Reshaping a minibinder against osmotically inducible protein C

The target was osmotically inducible protein C from Mycobacteriaceae.

Target sequence: MTELWVERTGVRRYTGHSSRGAEVLVGSEDVDGVFTPGELLKIALAACSGMSSDAPLRTRLGDDYQTTIRVSGPPDRENEVYPLLQESMELDLSSLSEDEIKRLKIVVERAIDKVCTVGRTLKAGTEVTFEFADK

Starting binder sequence: GPESRREMLELIEELRALLDQRVAQLRREAPNGDVFANGPRLQLIAEIDDLLAEAEMKVESGEATAAAVASIRRRMEALRRRN

All structures and binding outcomes here were computed, not measured.

The first candidate, A53W, was predicted to engage the target less well than the starting design. Ala53, in the binder's second helix, had rested against target Ile106, and with tryptophan there the complex could not be modelled reliably. The large ring may have lacked room. The change was dropped.

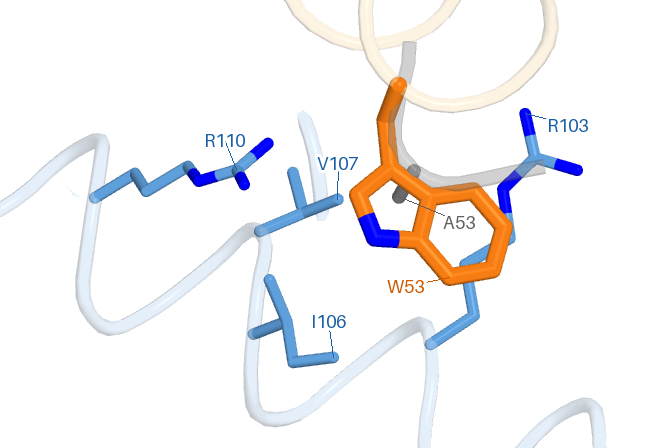
A53W is shown near target Arg103, Ile106, Val107 and Arg110, with the old side chain gray, the new one orange and target residues blue. These views use one predicted model apiece and draw its polar contacts as dashes; the text goes by what most predictions agree on, which may be fewer bonds.

Next came R41L, which gave a much tighter predicted binder. Neither residue at this second-helix position made lasting contact with the target, but the binder's first helix changed partners. Its Leu19 settled against target Arg110 and Lys114, its Asp20 moved its salt bridge from Arg110 to Lys114, and its Arg16 no longer crowded the like-charged Arg110. The benefit was probably indirect, perhaps helped by removing positive charge from a binder facing a basic surface. This candidate became the current lead.

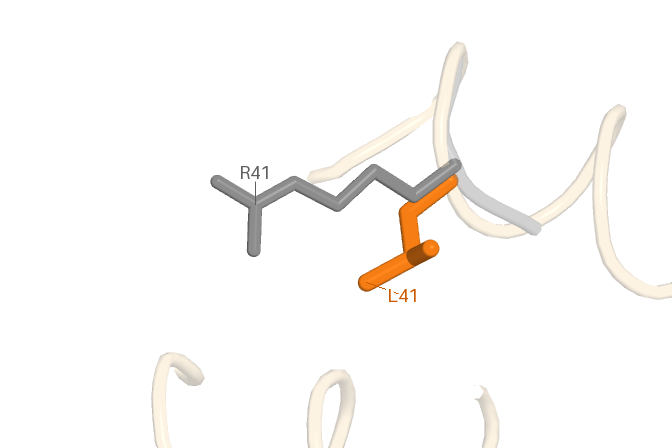
R41L is shown, with no target residue close enough to draw.

In silico, L9E/D49N raised affinity further. Binder position 9, in the first helix, stayed clear of the target. In the second helix, Asp49 had lain against target Val107 and Arg110, forming a salt bridge with the arginine. Asn49 gave up the charge but stayed against both, hydrogen bonding to Arg110 and the Val107 backbone. An amide can donate a hydrogen bond to a backbone carbonyl, which a carboxylate cannot. That may explain the gain, although the changes were not tested separately. Both joined R41L in the current lead.

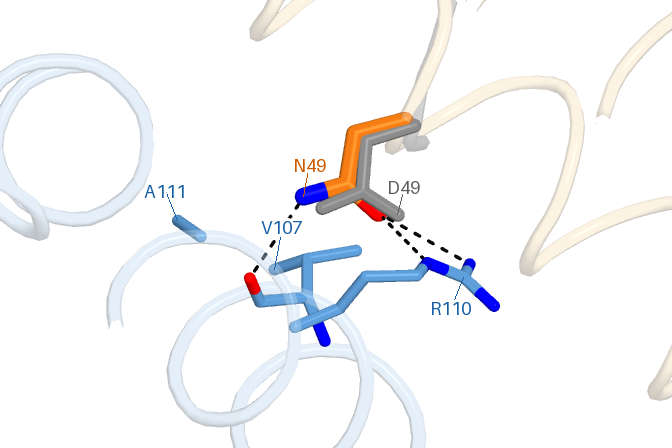
D49N is shown beside target Val107, Arg110 and Ala111.

With E14Q, predicted target engagement was comparable to that of the current lead. Neither glutamate nor glutamine at this spot in the binder's first helix held on to the target. The change was not kept.

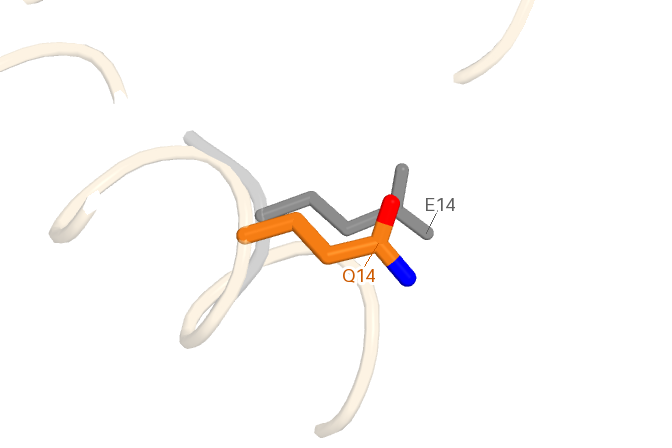
E14Q is shown, with no target residue within drawing range.

A46W/M57N produced a far looser binder in the model. Both sites lie in the binder's second helix. Trp46 pressed against target Ala55 and Pro56, which alanine had only grazed. However, the short, polar Asn57 lost methionine's contacts with target Asp99, Lys102, Arg103 and Ile106, and binder Ala53 left Ile106. Lost packing or crowding by tryptophan could each have been responsible, and the pair was discarded.

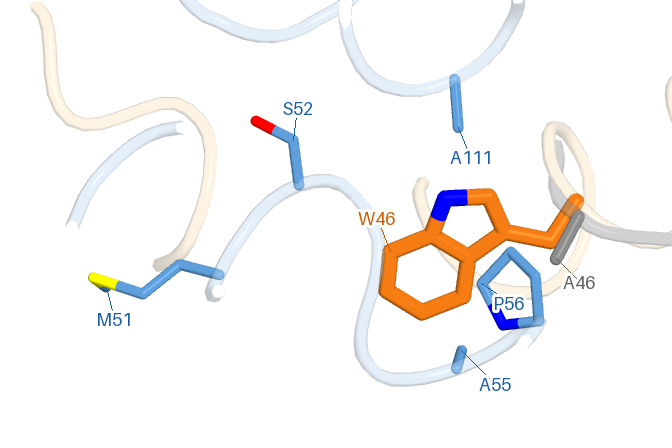
A46W is shown among target Met51, Ser52, Ala55, Pro56 and Ala111.

D50N/A53H was expected to lower affinity sharply. Asp50, in the binder's second helix, had formed salt bridges with target Arg60 and Arg103, whereas neutral Asn50 only brushed Arg103 and Val107. Binder His53 touched Arg103 and Val107 as well as Ile106, but the wider contact did not rescue the candidate. Losing the charge was a plausible cause, as was added bulk at position 53. Neither change was kept.

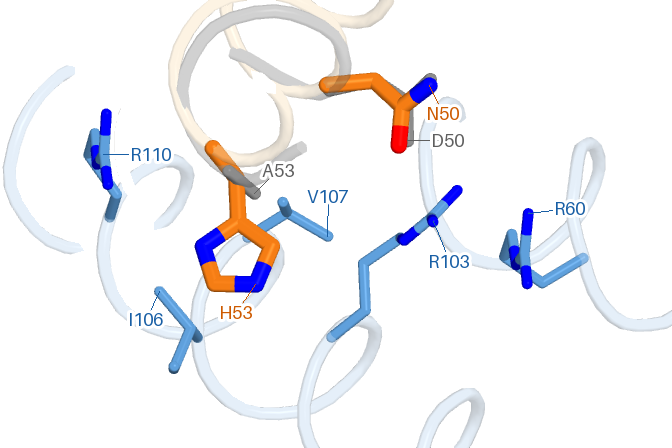
D50N/A53H is shown with target Arg60, Arg103, Ile106, Val107 and Arg110.

The effect of L52D on computed engagement was a large reduction. Leu52, in the binder's second helix, had leaned against target Arg110. Aspartate traded that packing for a salt bridge, while binder Asn49 lost a backbone hydrogen bond with Arg110 and binder Arg16 came near the same arginine again. A charge pair on a short side chain apparently could not replace the packing, and Leu52 stayed.

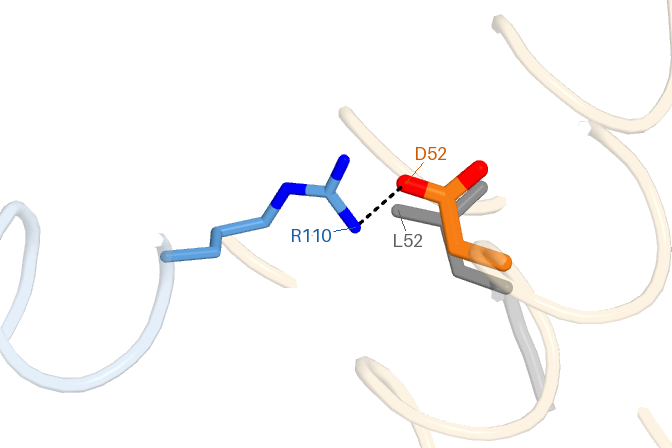
L52D is shown next to target Arg110.

M57F made the binder looser than the current lead in the prediction. Binder Phe57 still met target Lys102 and Arg103 but missed Asp99 and Ile106, and binder Ala53 also slipped off Ile106. Flexible methionine probably followed this surface better than a rigid ring could, and it was retained.

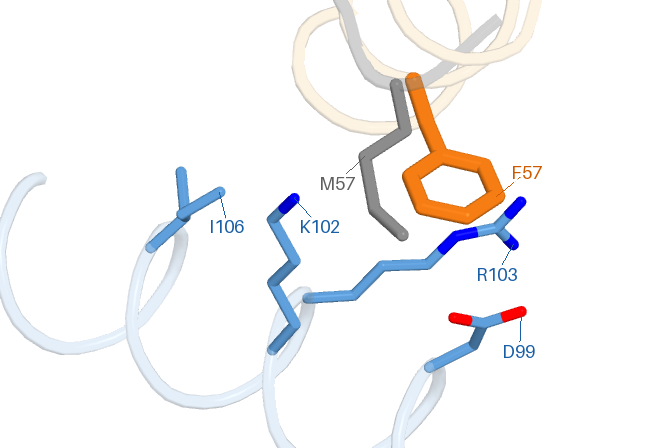
M57F is shown with target Asp99, Lys102, Arg103 and Ile106.

In silico, P2N left affinity essentially unaltered. This position, at the start of the binder's first helix, had no persistent contact with the target in either form. The current lead stood.

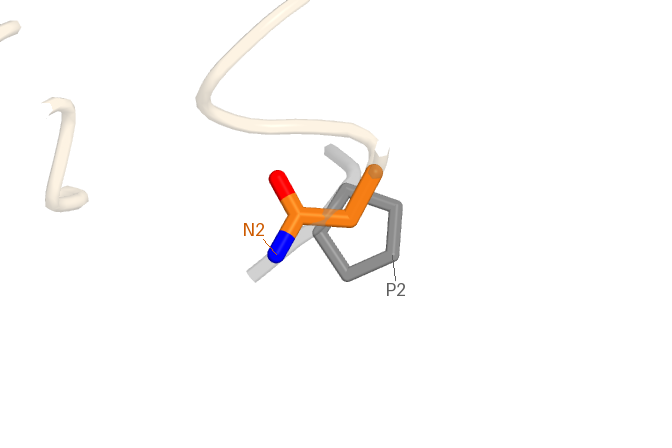
P2N is shown, with no target residue near enough to appear.

For N49W/E56D, modelled engagement fell steeply. Binder Trp49 spread across target Val107, Arg110, Ala111, Lys114 and Val115 but made none of asparagine's hydrogen bonds. In the binder's first helix, Leu19 lost target Arg110, and Asp20 and Val23 lost Lys114, suggesting that the ring had displaced them. Binder Asp56, in the second helix, preserved glutamate's salt bridge with Arg110, so tryptophan was the likelier cause. The pair was rejected.

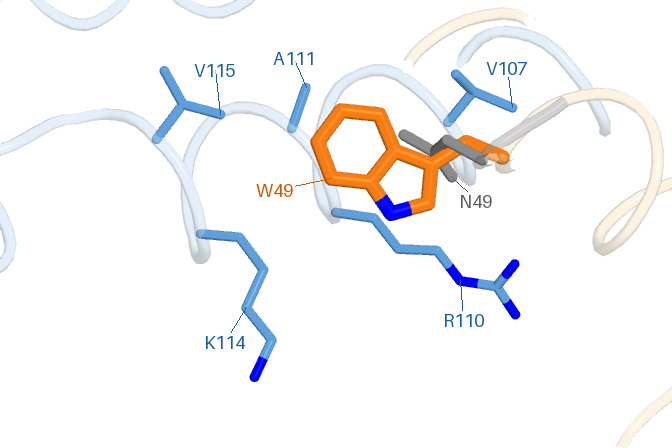
N49W is shown against target Val107, Arg110, Ala111, Lys114 and Val115.

L52E gave a binder predicted to be about as tight as the current lead. Binder Glu52 formed a salt bridge with target Arg110, as aspartate had, but also preserved leucine's packing against it. Taken together, the three residues suggested that reaching along the arginine mattered more than pairing with its charge. The change was not adopted.

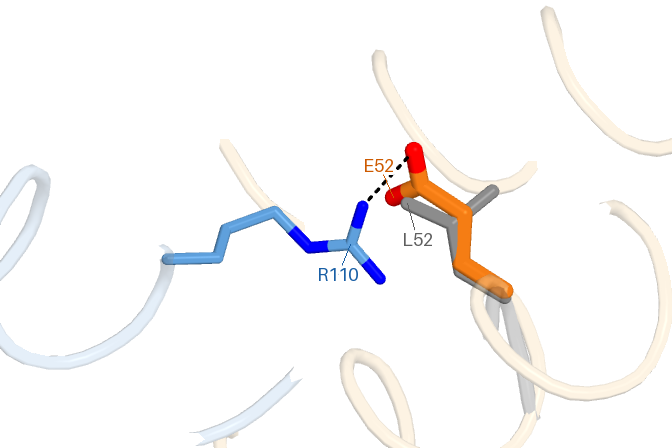
L52E is shown beside target Arg110.

D20P/N32G lowered the computed affinity. Pro20 removed the salt bridge from the binder's first helix to target Lys114, and proline also tends to distort a helix. In the following binder loop, Gly32 kept only a trace of asparagine's contact with target Met1. Their separate effects were unknown, and both were dropped.

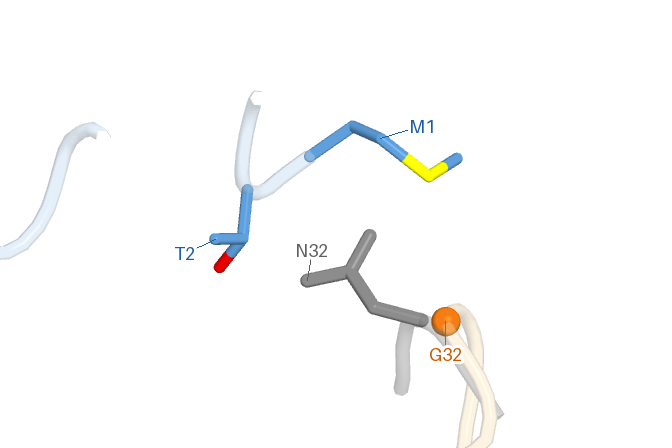
N32G is shown near target Met1 and Thr2.

Predicted engagement with Q43I was similar to that of the current lead. Gln43, in the binder's second helix, had only skimmed target Ala55 and Thr59, and isoleucine made no lasting contact. The glutamine seemed to contribute little, but there was no gain to carry forward.

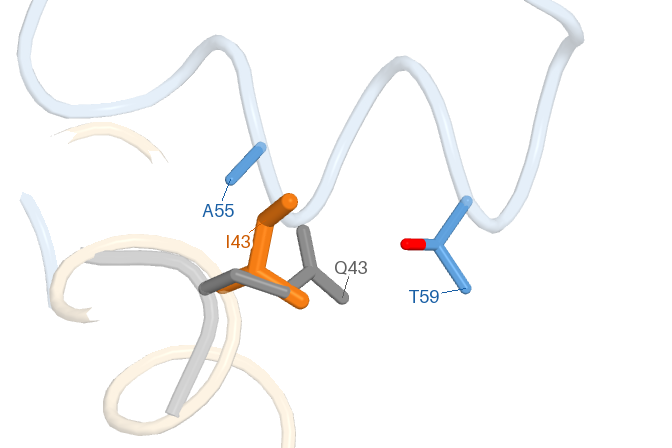
Q43I is shown near target Ala55 and Thr59.

F36A/E60K yielded a much looser predicted binder. Phe36, in the binder's loop, had covered target Cys48, Met51 and Ser52, while alanine scarcely reached Met51. Reversing the charge at binder position 60, in the second helix, broke the salt bridge with target Lys102, and binder Met57 lost that lysine too. Either the hydrophobic or the electrostatic loss could have dominated. The pair was discarded.

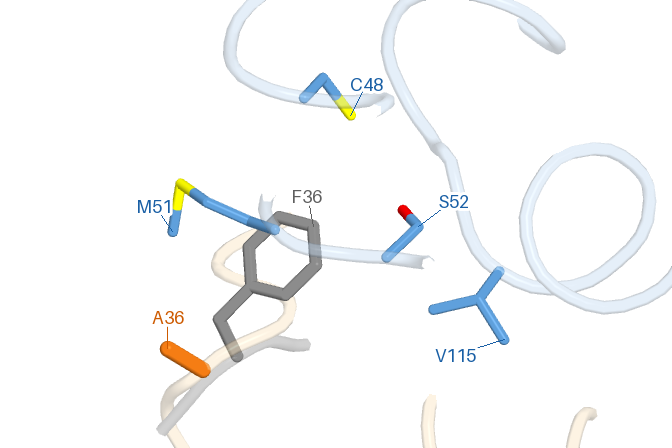
F36A is shown with target Cys48, Met51, Ser52 and Val115.

In silico, L19Q/N49A cut affinity severely. Binder Leu19 had lain against target Arg110 and Lys114, whose long aliphatic stems suit a nonpolar partner, and glutamine made only glancing contact with them. Binder Ala49 could form no side-chain hydrogen bonds and hardly met target Val107. Both changes thinned the interface around Arg110, so neither could be singled out, and neither was kept.

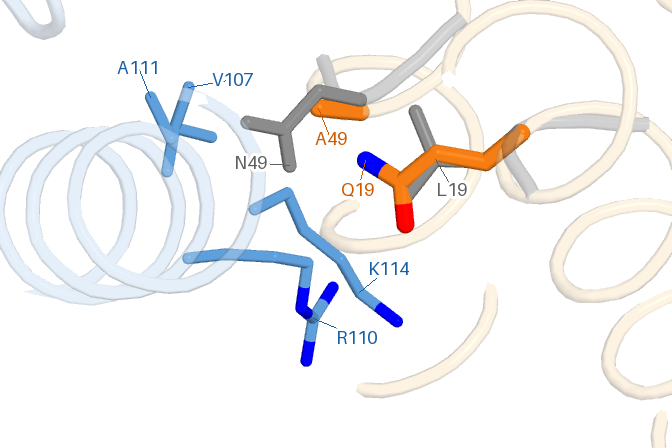
L19Q/N49A is shown with target Val107, Arg110, Ala111 and Lys114.

N49I/D50E greatly reduced predicted engagement. Binder Ile49 fitted against target Val107, Arg110 and Ala111 without asparagine's hydrogen bonds. Binder Glu50 maintained the salt bridges with target Arg60 and Arg103 and also touched Val107, while binder Ala53 came away from Ile106. The missing hydrogen bonds were a likely cause, though the longer glutamate may have shifted the helix. The current lead was unchanged.

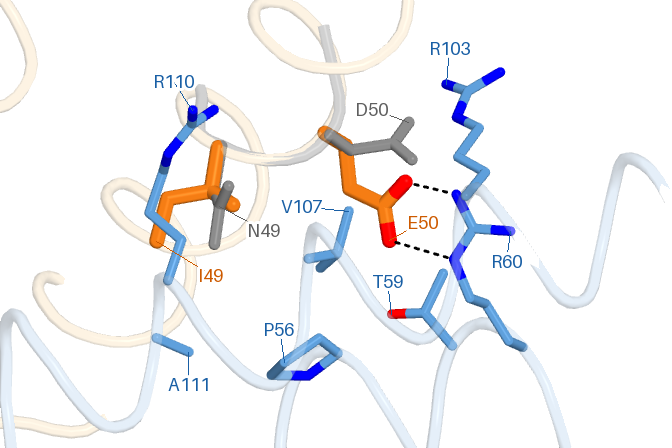
N49I/D50E is shown with target residues including Arg60, Arg103, Val107, Arg110 and Ala111.

With E54A, the modelled binder was roughly as tight as the current lead. Glu54, in the binder's second helix, had both nestled against target Arg103 and paired with its charge, and alanine gave up nearly all of this. The salt bridge appeared dispensable, perhaps because binder Asp50 already served that arginine. The change was not taken up.

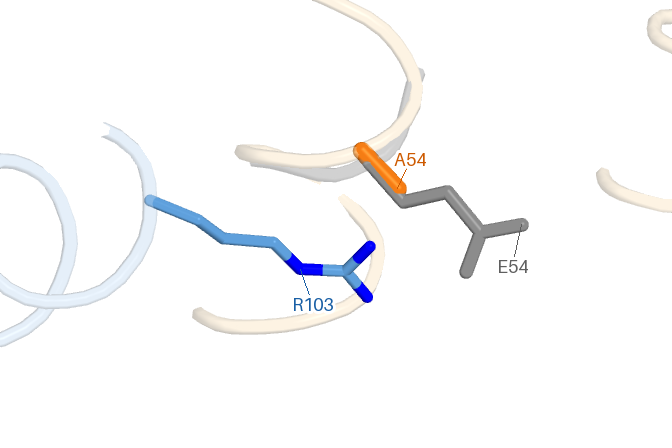
E54A is shown beside target Arg103.

R27N/F36I was computed to lower affinity. Arg27, in the binder's first helix, had hydrogen bonded to the backbone of target Lys114 and lain against Arg120 despite their like charges. Asparagine lost the hydrogen bond and only grazed Arg120. Binder Ile36 held target Met51 but not Cys48 or Ser52. Both replacements seemed to lack reach, and the pair was dropped.

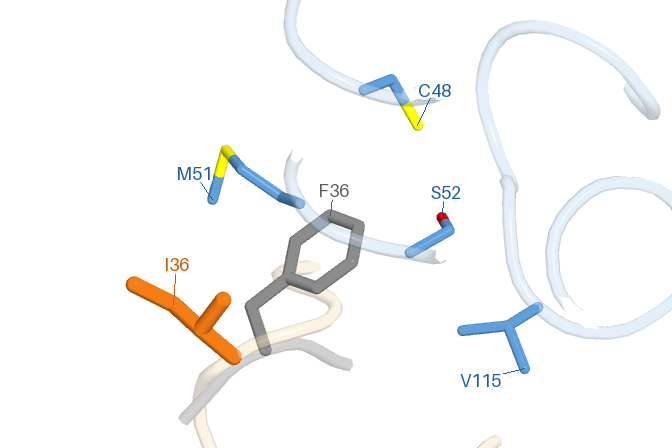
F36I is shown with target Cys48, Met51, Ser52 and Val115.

The best design overall was therefore L9E/R41L/D49N, with a confidently modelled interface and much stronger predicted binding than the starting design.

Final binder sequence: GPESRREMEELIEELRALLDQRVAQLRREAPNGDVFANGPLLQLIAEINDLLAEAEMKVESGEATAAAVASIRRRMEALRRRN

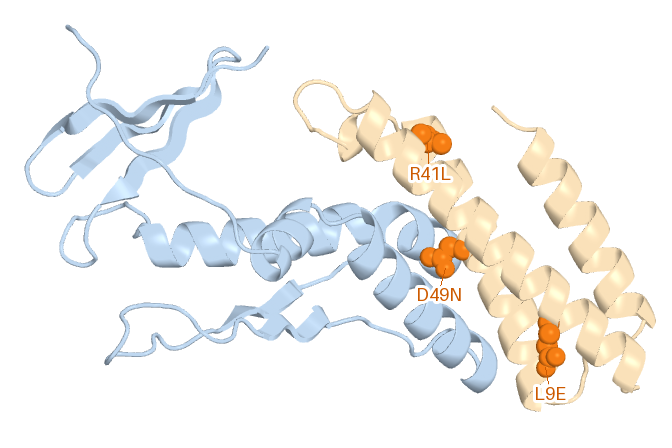
The whole final complex is shown with the target pale blue, the binder pale orange and the side chains that differ from the start as orange spheres.

The predictions favor a binder that meets the target's basic helix, from Lys102 to Lys114, with close packing and well-placed polar groups. Around target Val107 and Arg110, they favor a compact hydrogen-bonding amide at binder position 49, nonpolar Leu19, and a residue at 52 long enough to lie along the arginine, such as leucine or glutamate. Near target Ile106, they favor small Ala53 and flexible Met57. Away from the interface, leucine is strongly preferred to arginine at binder position 41.

The favored design also places binder Asp20 at target Lys114, Asp50 at Arg60 and Arg103, and Glu60 at Lys102. Its long Arg27 reaches the target's Lys114 backbone, and its aromatic Phe36 covers target Cys48, Met51 and Ser52. These preferences, like those at binder positions 19 and 49, rest on paired changes and are less certain. Binder positions 2, 14, 43 and 54 tolerated the substitutions tried.

The predictions argue against aromatic rings at binder positions 53 and 57, aspartate at 52 and, more tentatively, tryptophan at 46, proline at 20 and replacements that remove the hydrogen bonds at 49. On this target, neither a broader contact nor an extra salt bridge was enough by itself to improve predicted binding.